The target was a putative prophage protein from Escherichia coli.

Target sequence: MYQFSENVPKYINAYRFIVWNGLHGVTELDLLDECHVISGRNYLTEIEREAHITLRRRKFDNVYGGQHSRYYIECQEDMLKAINLANRKYSGAFTKADIIELKRMYPKRTIAAKVDQCRRRLTRAVMRLVSCRRSGRRSHWGERGA

Starting binder sequence: DKELREVARLLEKMQKANEDADLEMSVDYTERILDIFENGTSDDFALQYRLIERLERLIDELEEKVEEAENQ

Co-folded model of the target and the binder:
Amino acid sequence: MYQFSENVPKYINAYRFIVWNGLHGVTELDLLDECHVISGRNYLTEIEREAHITLRRRKFDNVYGGQHSRYYIECQEDMLKAINLANRKYSGAFTKADIIELKRMYPKRTIAAKVDQCRRRLTRAVMRLVSCRRSGRRSHWGERGA
Amino acid sequence: DKELREVARLLEKMQKANEDADLEMSVDYTERILDIFENGTSDDFALQYRLIERLERLIDELEEKVEEAENQ
């Protein structure tokens, strides 16, 4: 679970917040409020550049009339890349216990990849069902149903 | 979120179809759920992951029922 610490540099608090909340999505306002960083977007783009990942973005309008982006870490692979970056910059930014917990939180696949896999599983199940019905109906299939 | 409420409704029907071993209806409900996700515009990623995880478990059950049907 994310907790702000005065014992680490602000950018490490930002990295920790981003990874702990990345599945739900993180905004610049969240980073200002929770990590006390003014230019939170810089850390988000730094992660993209240096960890070689793409953070999914969604724009939204806030109550003050401005537009903000919410940034997401979508899967375990990207989460681990961000963690590795953080630990390279600051030893122990994420502990082994943190990584174990975060692996349980993050899906191995993105929403799109999980949907694609479900579609393939359905296709295979349908083919098996059709084959099963035809084998059980070989003696009577079309004659009985027609 | 109207899209995801419909997914939840279809998941309930898929679950019932699995329980009744109505595999053709289970397949139909699964197809409709996947169509919604594939064409969807929802911005509620957390709910989408929860619903997809539920779908995955129901597909596990569907696959088990198909295997039972194959083995008679």

All structures and effects on binding described here were computed, and none was tested by experiment.

Scoring p.Glu38Ser with p.Ile52Thr suggested essentially unchanged predicted binding. Ser38 replaced a salt bridge to target Arg119 with a hydrogen bond, and binder Glu31 also lost its bridge to that arginine. Both smaller side chains gave up contact with target Val115, a loss that appeared tolerable. The starting sequence remained the working design.

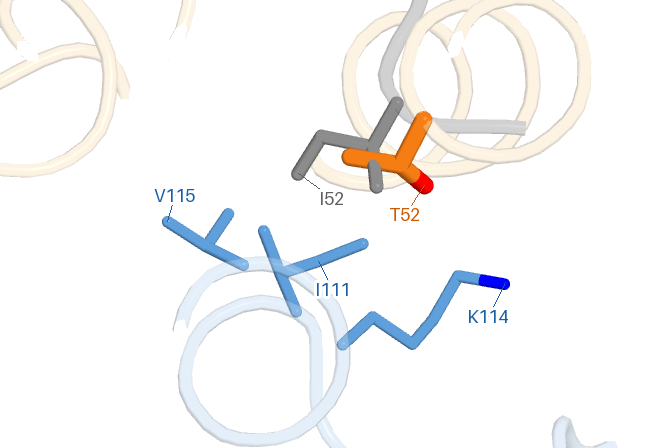
Binder p.Ile52Thr, with the old side chain in gray, the new one in orange, and target Ile111, Lys114 and Val115 in blue. Dashes in these pictures mark polar contacts in a single prediction; only those that persist from model to model count as bonds in the text.

The predicted affinity class for p.Ile52Ala with p.Leu62Phe was unaltered. Ile52 had rested against target Ile111, Lys114 and Val115, whereas alanine only grazed Lys114. The larger Phe62 reached target Leu122 and Ala125, possibly offsetting that loss, although binder Leu34 came away from Leu122. Neither replacement was kept.

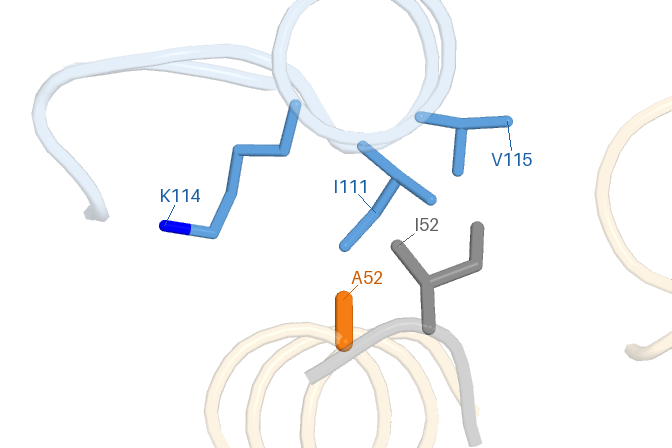
Binder p.Ile52Ala beside target Ile111, Lys114 and Val115.

Our model suggested that p.Ser26Ala with p.Phe45Ile had little effect on recognition of the target. Binder position 26 made no lasting contact in either form. Ile45 kept target Tyr72 but lost the ring's contacts with Arg56 and Ile111, implying that an aromatic side chain was dispensable here. The variant was set aside.

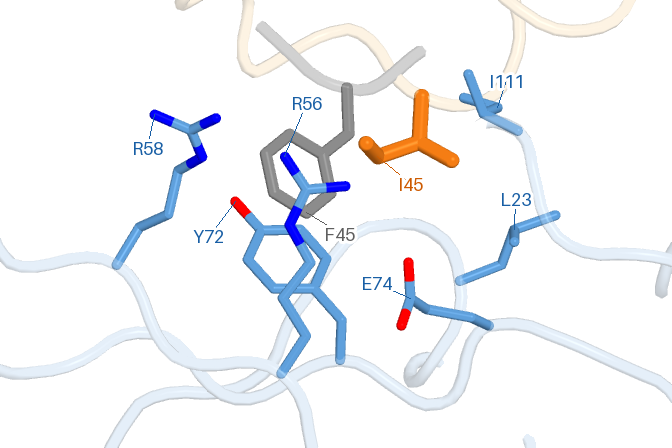
Binder p.Phe45Ile near target Arg56, Tyr72 and Ile111.

The p.Leu23Ile and p.Tyr49Phe replacements were predicted to spare affinity. Binder Ile23 met target Leu129 as leucine had. Without the hydroxyl, Phe49 lost the hydrogen bonds to the backbone of target Glu74 and Ile111, but its ring retained the surrounding packing and added Thr110. Those bonds seemed to contribute little net benefit, and the working design stood.

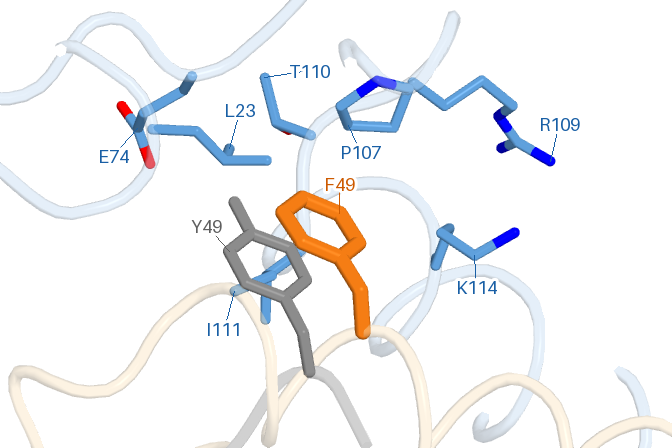
Binder p.Tyr49Phe among target Glu74, Pro107, Thr110, Ile111 and Lys114.

In this binder, p.Tyr49Asn with p.Glu67Leu did not appreciably alter computed binding. Asn49 gave up most of the tyrosine's contacts, but still touched target Ile111 and hydrogen-bonded to Lys114, which lost its salt bridge to binder Glu56. Glu67 had only brushed target Arg128, and leucine found no stable partner. Neither was carried forward.

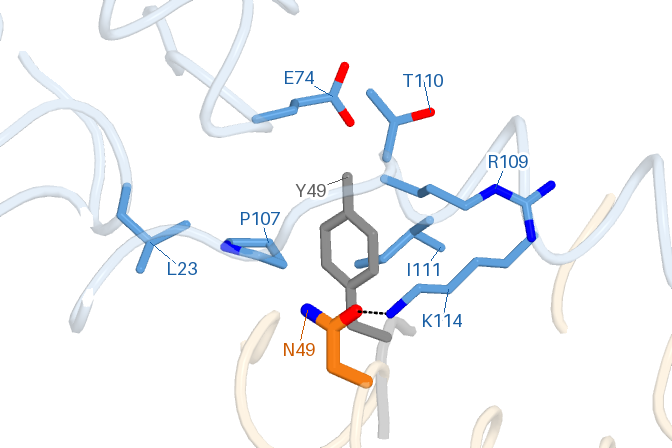
Binder p.Tyr49Asn near target Pro107, Ile111 and Lys114.

Scoring p.Glu63Gln with p.Val66Ile pointed to about the same predicted binding. Gln63 turned a salt bridge with target Arg121 into a hydrogen bond, while Ile66 extended valine's contact with target Arg128 to Ala125 and Leu129. Added packing may have balanced the lost charge pairing. The working design was unchanged.

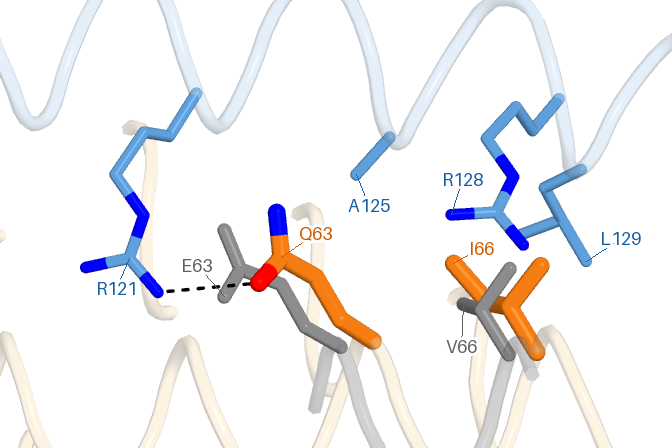
Binder p.Val66Ile and p.Glu63Gln with target Arg121, Ala125, Arg128 and Leu129.

The predicted affinity class for p.Asp43Gln with p.Val66Gln was severely compromised. Gln43 lay against target Arg58 and Tyr72 but lacked aspartate's salt bridge to Arg58. Gln66 kept target Arg128 and added Leu129, while binder Leu23, Glu24 and Val27 lost their respective contacts with target Leu129, Arg133 and Val126. Either the missing charge or the loosened second helix could have been responsible. The variant was dropped.

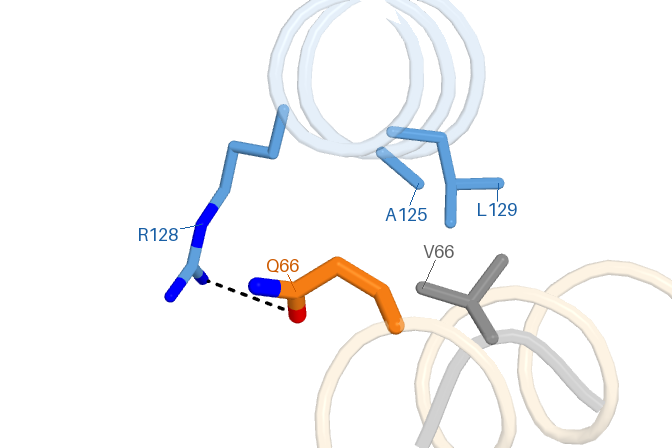
Binder p.Val66Gln beside target Ala125, Arg128 and Leu129.

Our model suggested that p.Phe45Leu with p.Ala46Ile enhanced recognition of the target. Leu45 preserved contact with target Arg56, Tyr72 and Ile111 and added target Leu23, which Ile46 also reached where alanine had had no stable partner. New hydrogen bonds joined the binder's Asp43 backbone to target Tyr72, and binder Tyr49 to the target's Arg109 backbone. Covering the target leucine with aliphatic side chains plausibly helped, though neither replacement was tested alone. Both entered the working design.

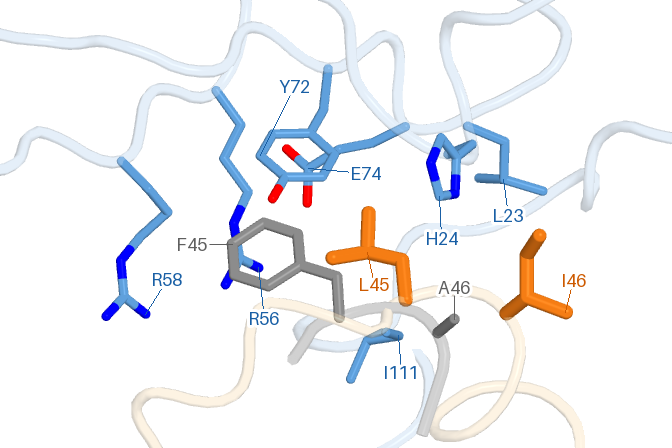
Binder p.Phe45Leu and p.Ala46Ile with target Leu23, His24, Arg56, Tyr72 and Ile111.

The p.Tyr49His and p.Glu53Asp replacements were predicted to boost affinity. His49 lost tyrosine's hydrogen bonds to the target backbone and its contact with target Leu23, but stayed against Pro107, Thr110 and Ile111 and hydrogen-bonded to Lys114. Asp53 formed a salt bridge with that lysine, which Glu53 had scarcely reached, while binder Glu56 gave up its own. Together, the new residues may have accommodated the lysine's charged tip better. Both joined the working design.

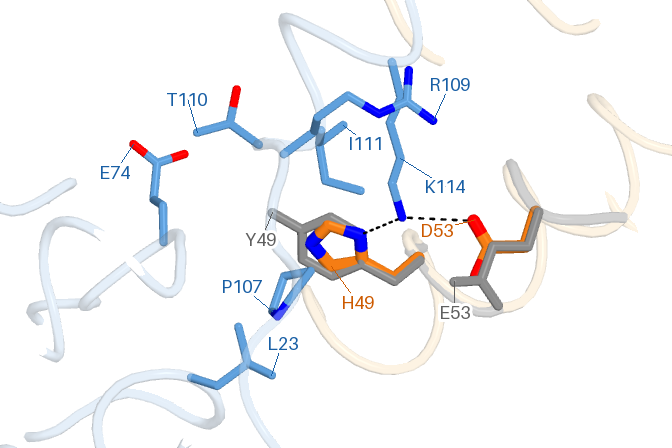
Binder p.Tyr49His and p.Glu53Asp with target Pro107, Thr110, Ile111 and Lys114.

In this binder, p.Leu23Gln with p.His49Glu sharply reduced predicted binding. Gln23 kept target Leu129 and added Trp141. Glu49 formed a salt bridge with target Lys114 but, of histidine's packing partners, retained only Pro107. Binder Ile52 and Glu56 also left target Cys118. The new charge pair apparently could not cover the variant's losses, and it was discarded.

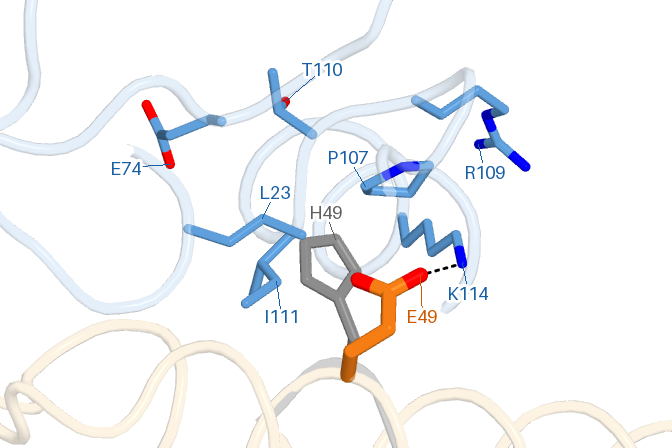
Binder p.His49Glu near target Pro107, Thr110, Ile111 and Lys114.

Scoring p.Leu45Asn with p.His49Ala suggested far poorer predicted binding. Asn45 touched target Ile111 in place of Leu23, Arg56 and Tyr72, and Ala49 held none of histidine's contacts. In the binder loop, Ser42 and Asp43 lost their links to target Arg56 and Arg58. Removing both packing side chains probably unseated this end of the interface. The working design was retained.

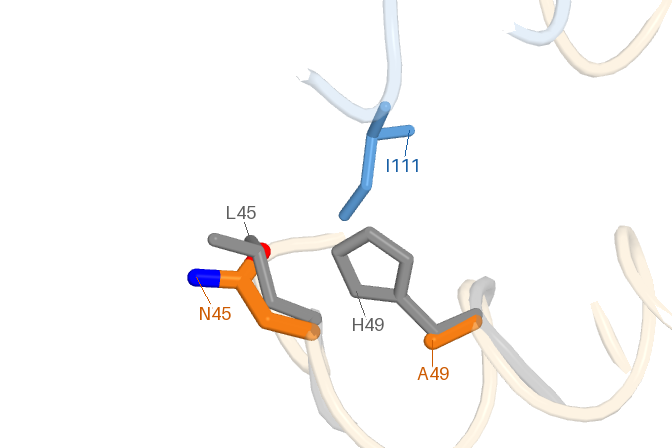
Binder p.Leu45Asn and p.His49Ala beside target Ile111, with the old binder overlaid on the new pose.

For p.Gln48Met with p.His49Glu, the computed affinity class was heavily compromised. Met48 met target Ile111 just as glutamine had. Glu49 again paired with target Lys114 while losing Thr110 and Ile111, and binder Leu45 lost target Leu23. The recurrence implicated glutamate, whose charge may suit this partly nonpolar patch poorly, although it was never tried alone. Neither replacement was kept.

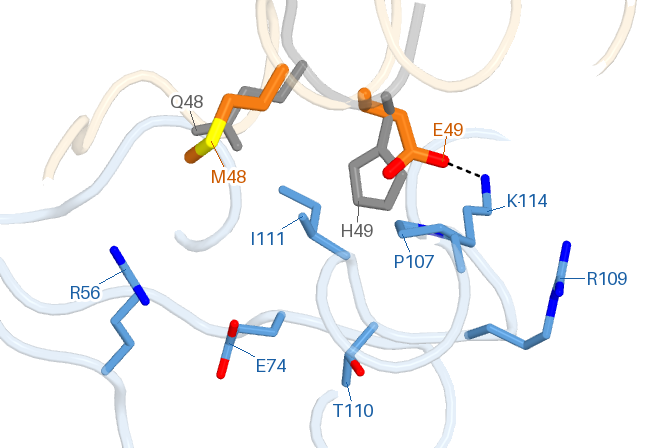
Binder p.His49Glu and p.Gln48Met with target Pro107, Thr110, Ile111 and Lys114.

Our model suggested that p.Glu31Arg with p.Glu56Asp left recognition about the same. Arg31 lost the salt bridge to target Arg119 and only skimmed Leu122. Asp56 traded target Arg109 and Cys118 for a salt bridge and a backbone hydrogen bond with Arg121. Binder Asp43 also lost its bridge to target Arg58, so these individual charge pairs seemed expendable. The variant was not adopted.

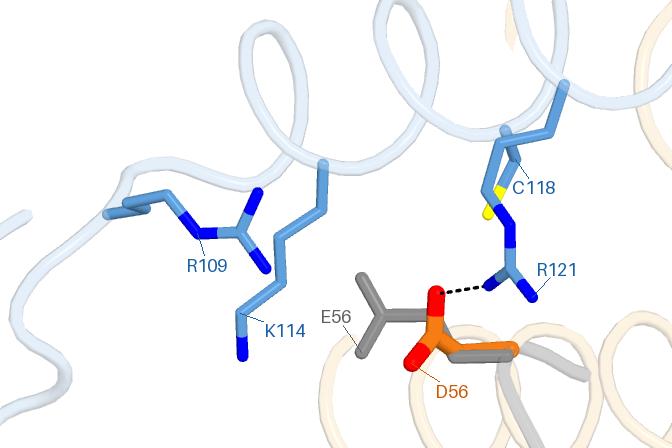
Binder p.Glu56Asp among target Arg109, Lys114, Cys118 and Arg121.

The p.Asp43Ile and p.Ile46Trp replacements were predicted to compromise affinity. Ile43 exchanged aspartate's contacts with target Arg58 and Tyr72, including the salt bridge, for a backbone hydrogen bond to Arg58. Trp46 kept target His24, but both it and binder Leu45 lost target Leu23. The bulky ring may have prevented close packing there, though the loop change could also have mattered. The working design stood.

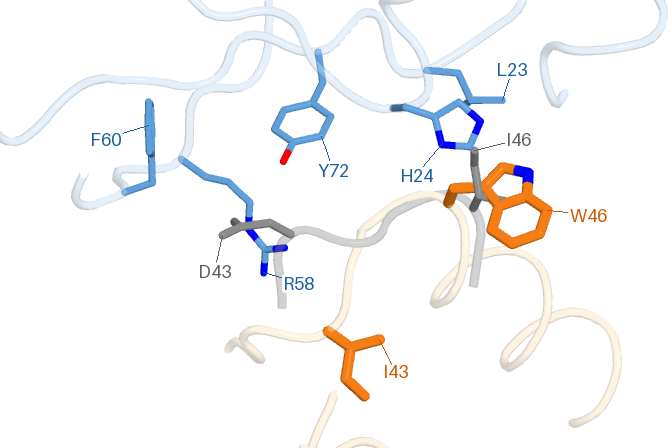
Binder p.Ile46Trp and p.Asp43Ile with target Leu23, His24, Arg58, Phe60 and Tyr72.

In this binder, p.Leu55Met with p.Asp60Glu made little difference to modelled binding. Methionine preserved leucine's nonpolar contact with target Cys118. Glu60 lost aspartate's salt bridge to target Arg121, perhaps cheaply because binder Glu63 also paired with that arginine. Neither was carried forward.

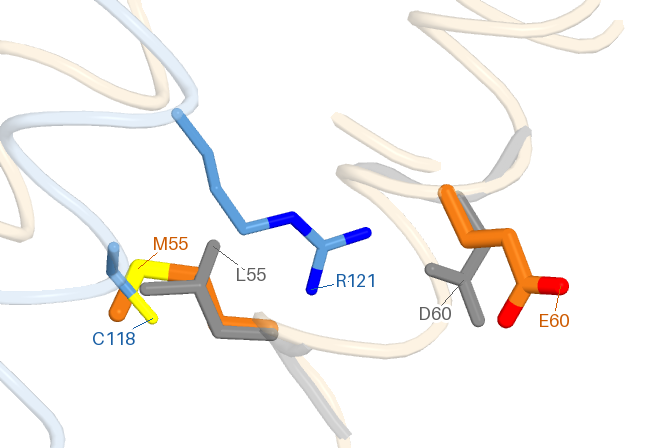
Binder p.Leu55Met and p.Asp60Glu beside target Cys118 and Arg121.

Scoring p.Leu45Tyr with p.Ala69Asp indicated much poorer predicted binding. Tyr45 kept target Arg56 and Tyr72, hydrogen-bonded to the arginine and reached Glu74, but lost target Leu23. Asp69, like alanine, made only glancing contact around target Cys132. The lost leucine contact may have contributed, but the contacts did not explain so large a drop. The variant was discarded.

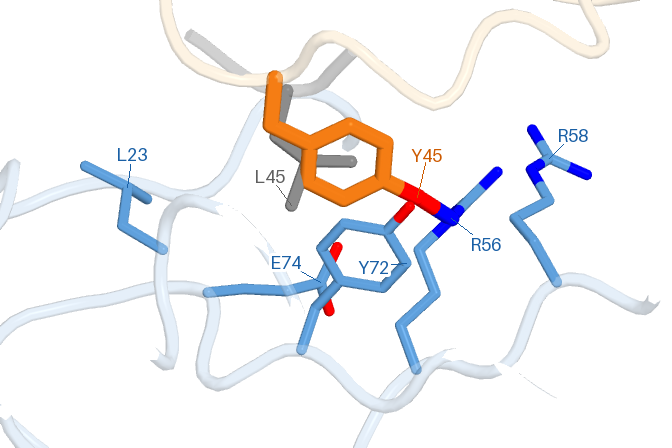
Binder p.Leu45Tyr among target Leu23, Arg56, Arg58, Tyr72 and Glu74.

The expected affinity class for p.Leu34Gln with p.Asp35Ser was unaltered. Gln34 lost target Leu122 but stayed against Cys118 and Arg119 and hydrogen-bonded to the Val115 backbone. Ser35 gave up a salt bridge to target Arg119, for which binder Glu31 and Glu38 may have sufficed. The working design was unchanged.

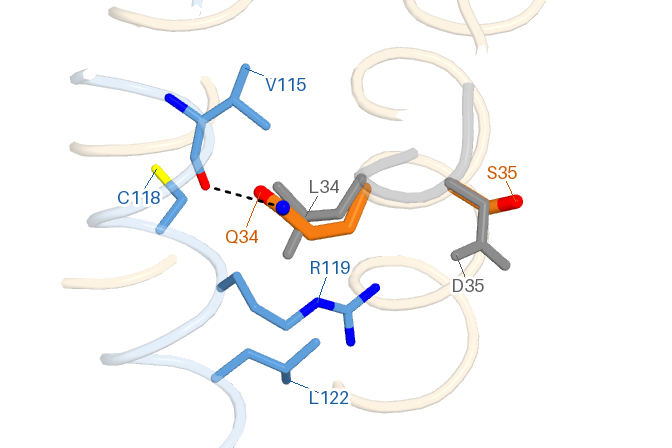
Binder p.Leu34Gln and p.Asp35Ser with target Val115, Cys118, Arg119 and Leu122.

Our model suggested that p.Leu45Phe with p.His49Phe greatly hindered recognition. Phe45 exchanged target Leu23 for Glu74. Phe49 picked up that leucine and kept histidine's packing, but could not hydrogen-bond to target Lys114. The binder loop also lost polar links to target Arg56 and Arg58. Phenylalanine had been tolerated at both positions earlier, so the drop may have reflected the undoing of gains made since. Neither replacement was kept.

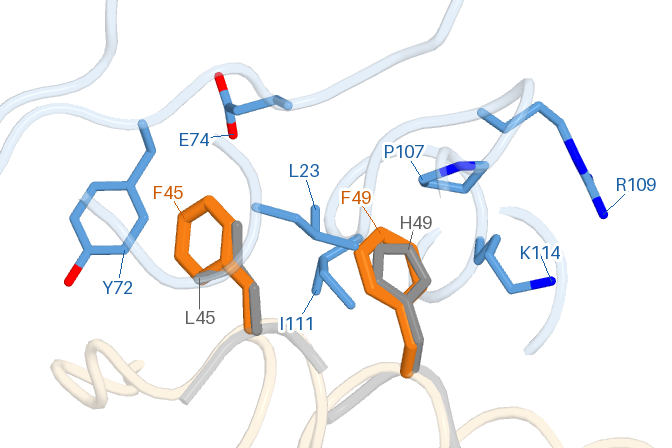
Binder p.His49Phe and p.Leu45Phe with target Leu23, Tyr72, Glu74, Ile111 and Lys114.

The p.Leu45Tyr and p.Asp53Asn replacements were predicted to compromise affinity severely. This time Tyr45 kept target Leu23 and hydrogen-bonded to Glu74 and the Ile111 backbone, but left Arg56 and Tyr72. Asn53 reduced the salt bridge with target Lys114 to a hydrogen bond, and binder Ser42 lost its backbone bond to target Arg56. A poorly fitting ring, the missing charge or both could have been the cause. The variant was dropped.

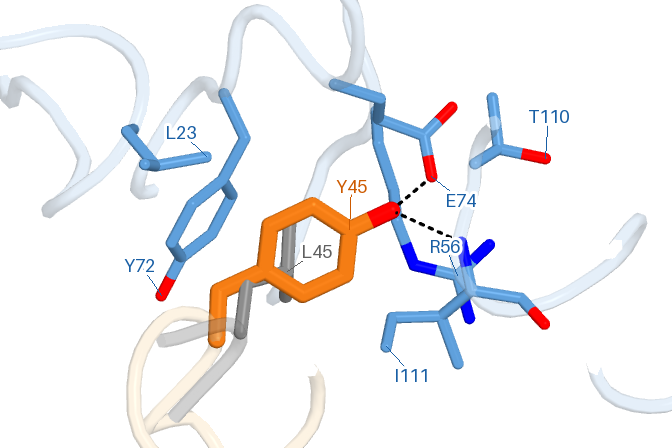
Binder p.Leu45Tyr near target Leu23, Arg56, Tyr72, Glu74 and Ile111.

The best design overall carried p.Phe45Leu, p.Ala46Ile, p.Tyr49His and p.Glu53Asp. It was predicted to bind far better than the starting binder, and its interface was modelled with confidence.

Final binder sequence: DKELREVARLLEKMQKANEDADLEMSVDYTERILDIFENGTSDDLILQHRLIDRLERLIDELEEKVEEAENQ

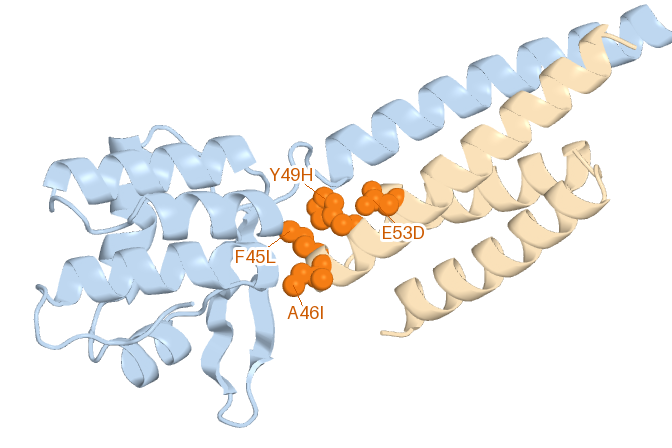
The final complex, with the target in pale blue, the binder in pale orange, and side chains that differ from the start as orange spheres.

The predictions favored a binder whose third helix began with aliphatic side chains: Leu45 against target Leu23, Arg56 and Tyr72, and Ile46 against target Leu23 and His24. They also favored a compact, hydrogen-bonding ring at binder position 49 with a short acid at 53, so that His49 lay along target Pro107, Thr110 and Ile111 and shared Lys114 with Asp53. Each gain came from a pair of replacements, leaving individual contributions unresolved.

Elsewhere, the modelled interface rested on nonpolar binder residues 23, 27, 34, 37, 52, 55 and 59 along the target helix from Val115 to Leu129. Binder acids flanked them, facing target Arg119, Arg121, Arg128 and Arg133, and the binder loop at 41 to 43 held target Arg56 and Arg58. Several of the helical contacts could be traded away with little predicted effect. The predictions argued against variants with aromatic residues or asparagine at binder position 45, or with glutamate, alanine or phenylalanine in place of His49. On thinner evidence, they also disfavored removing the acid at 43 or 53, and placing tryptophan at 46, glutamine at 23 or 66, or aspartate at 69.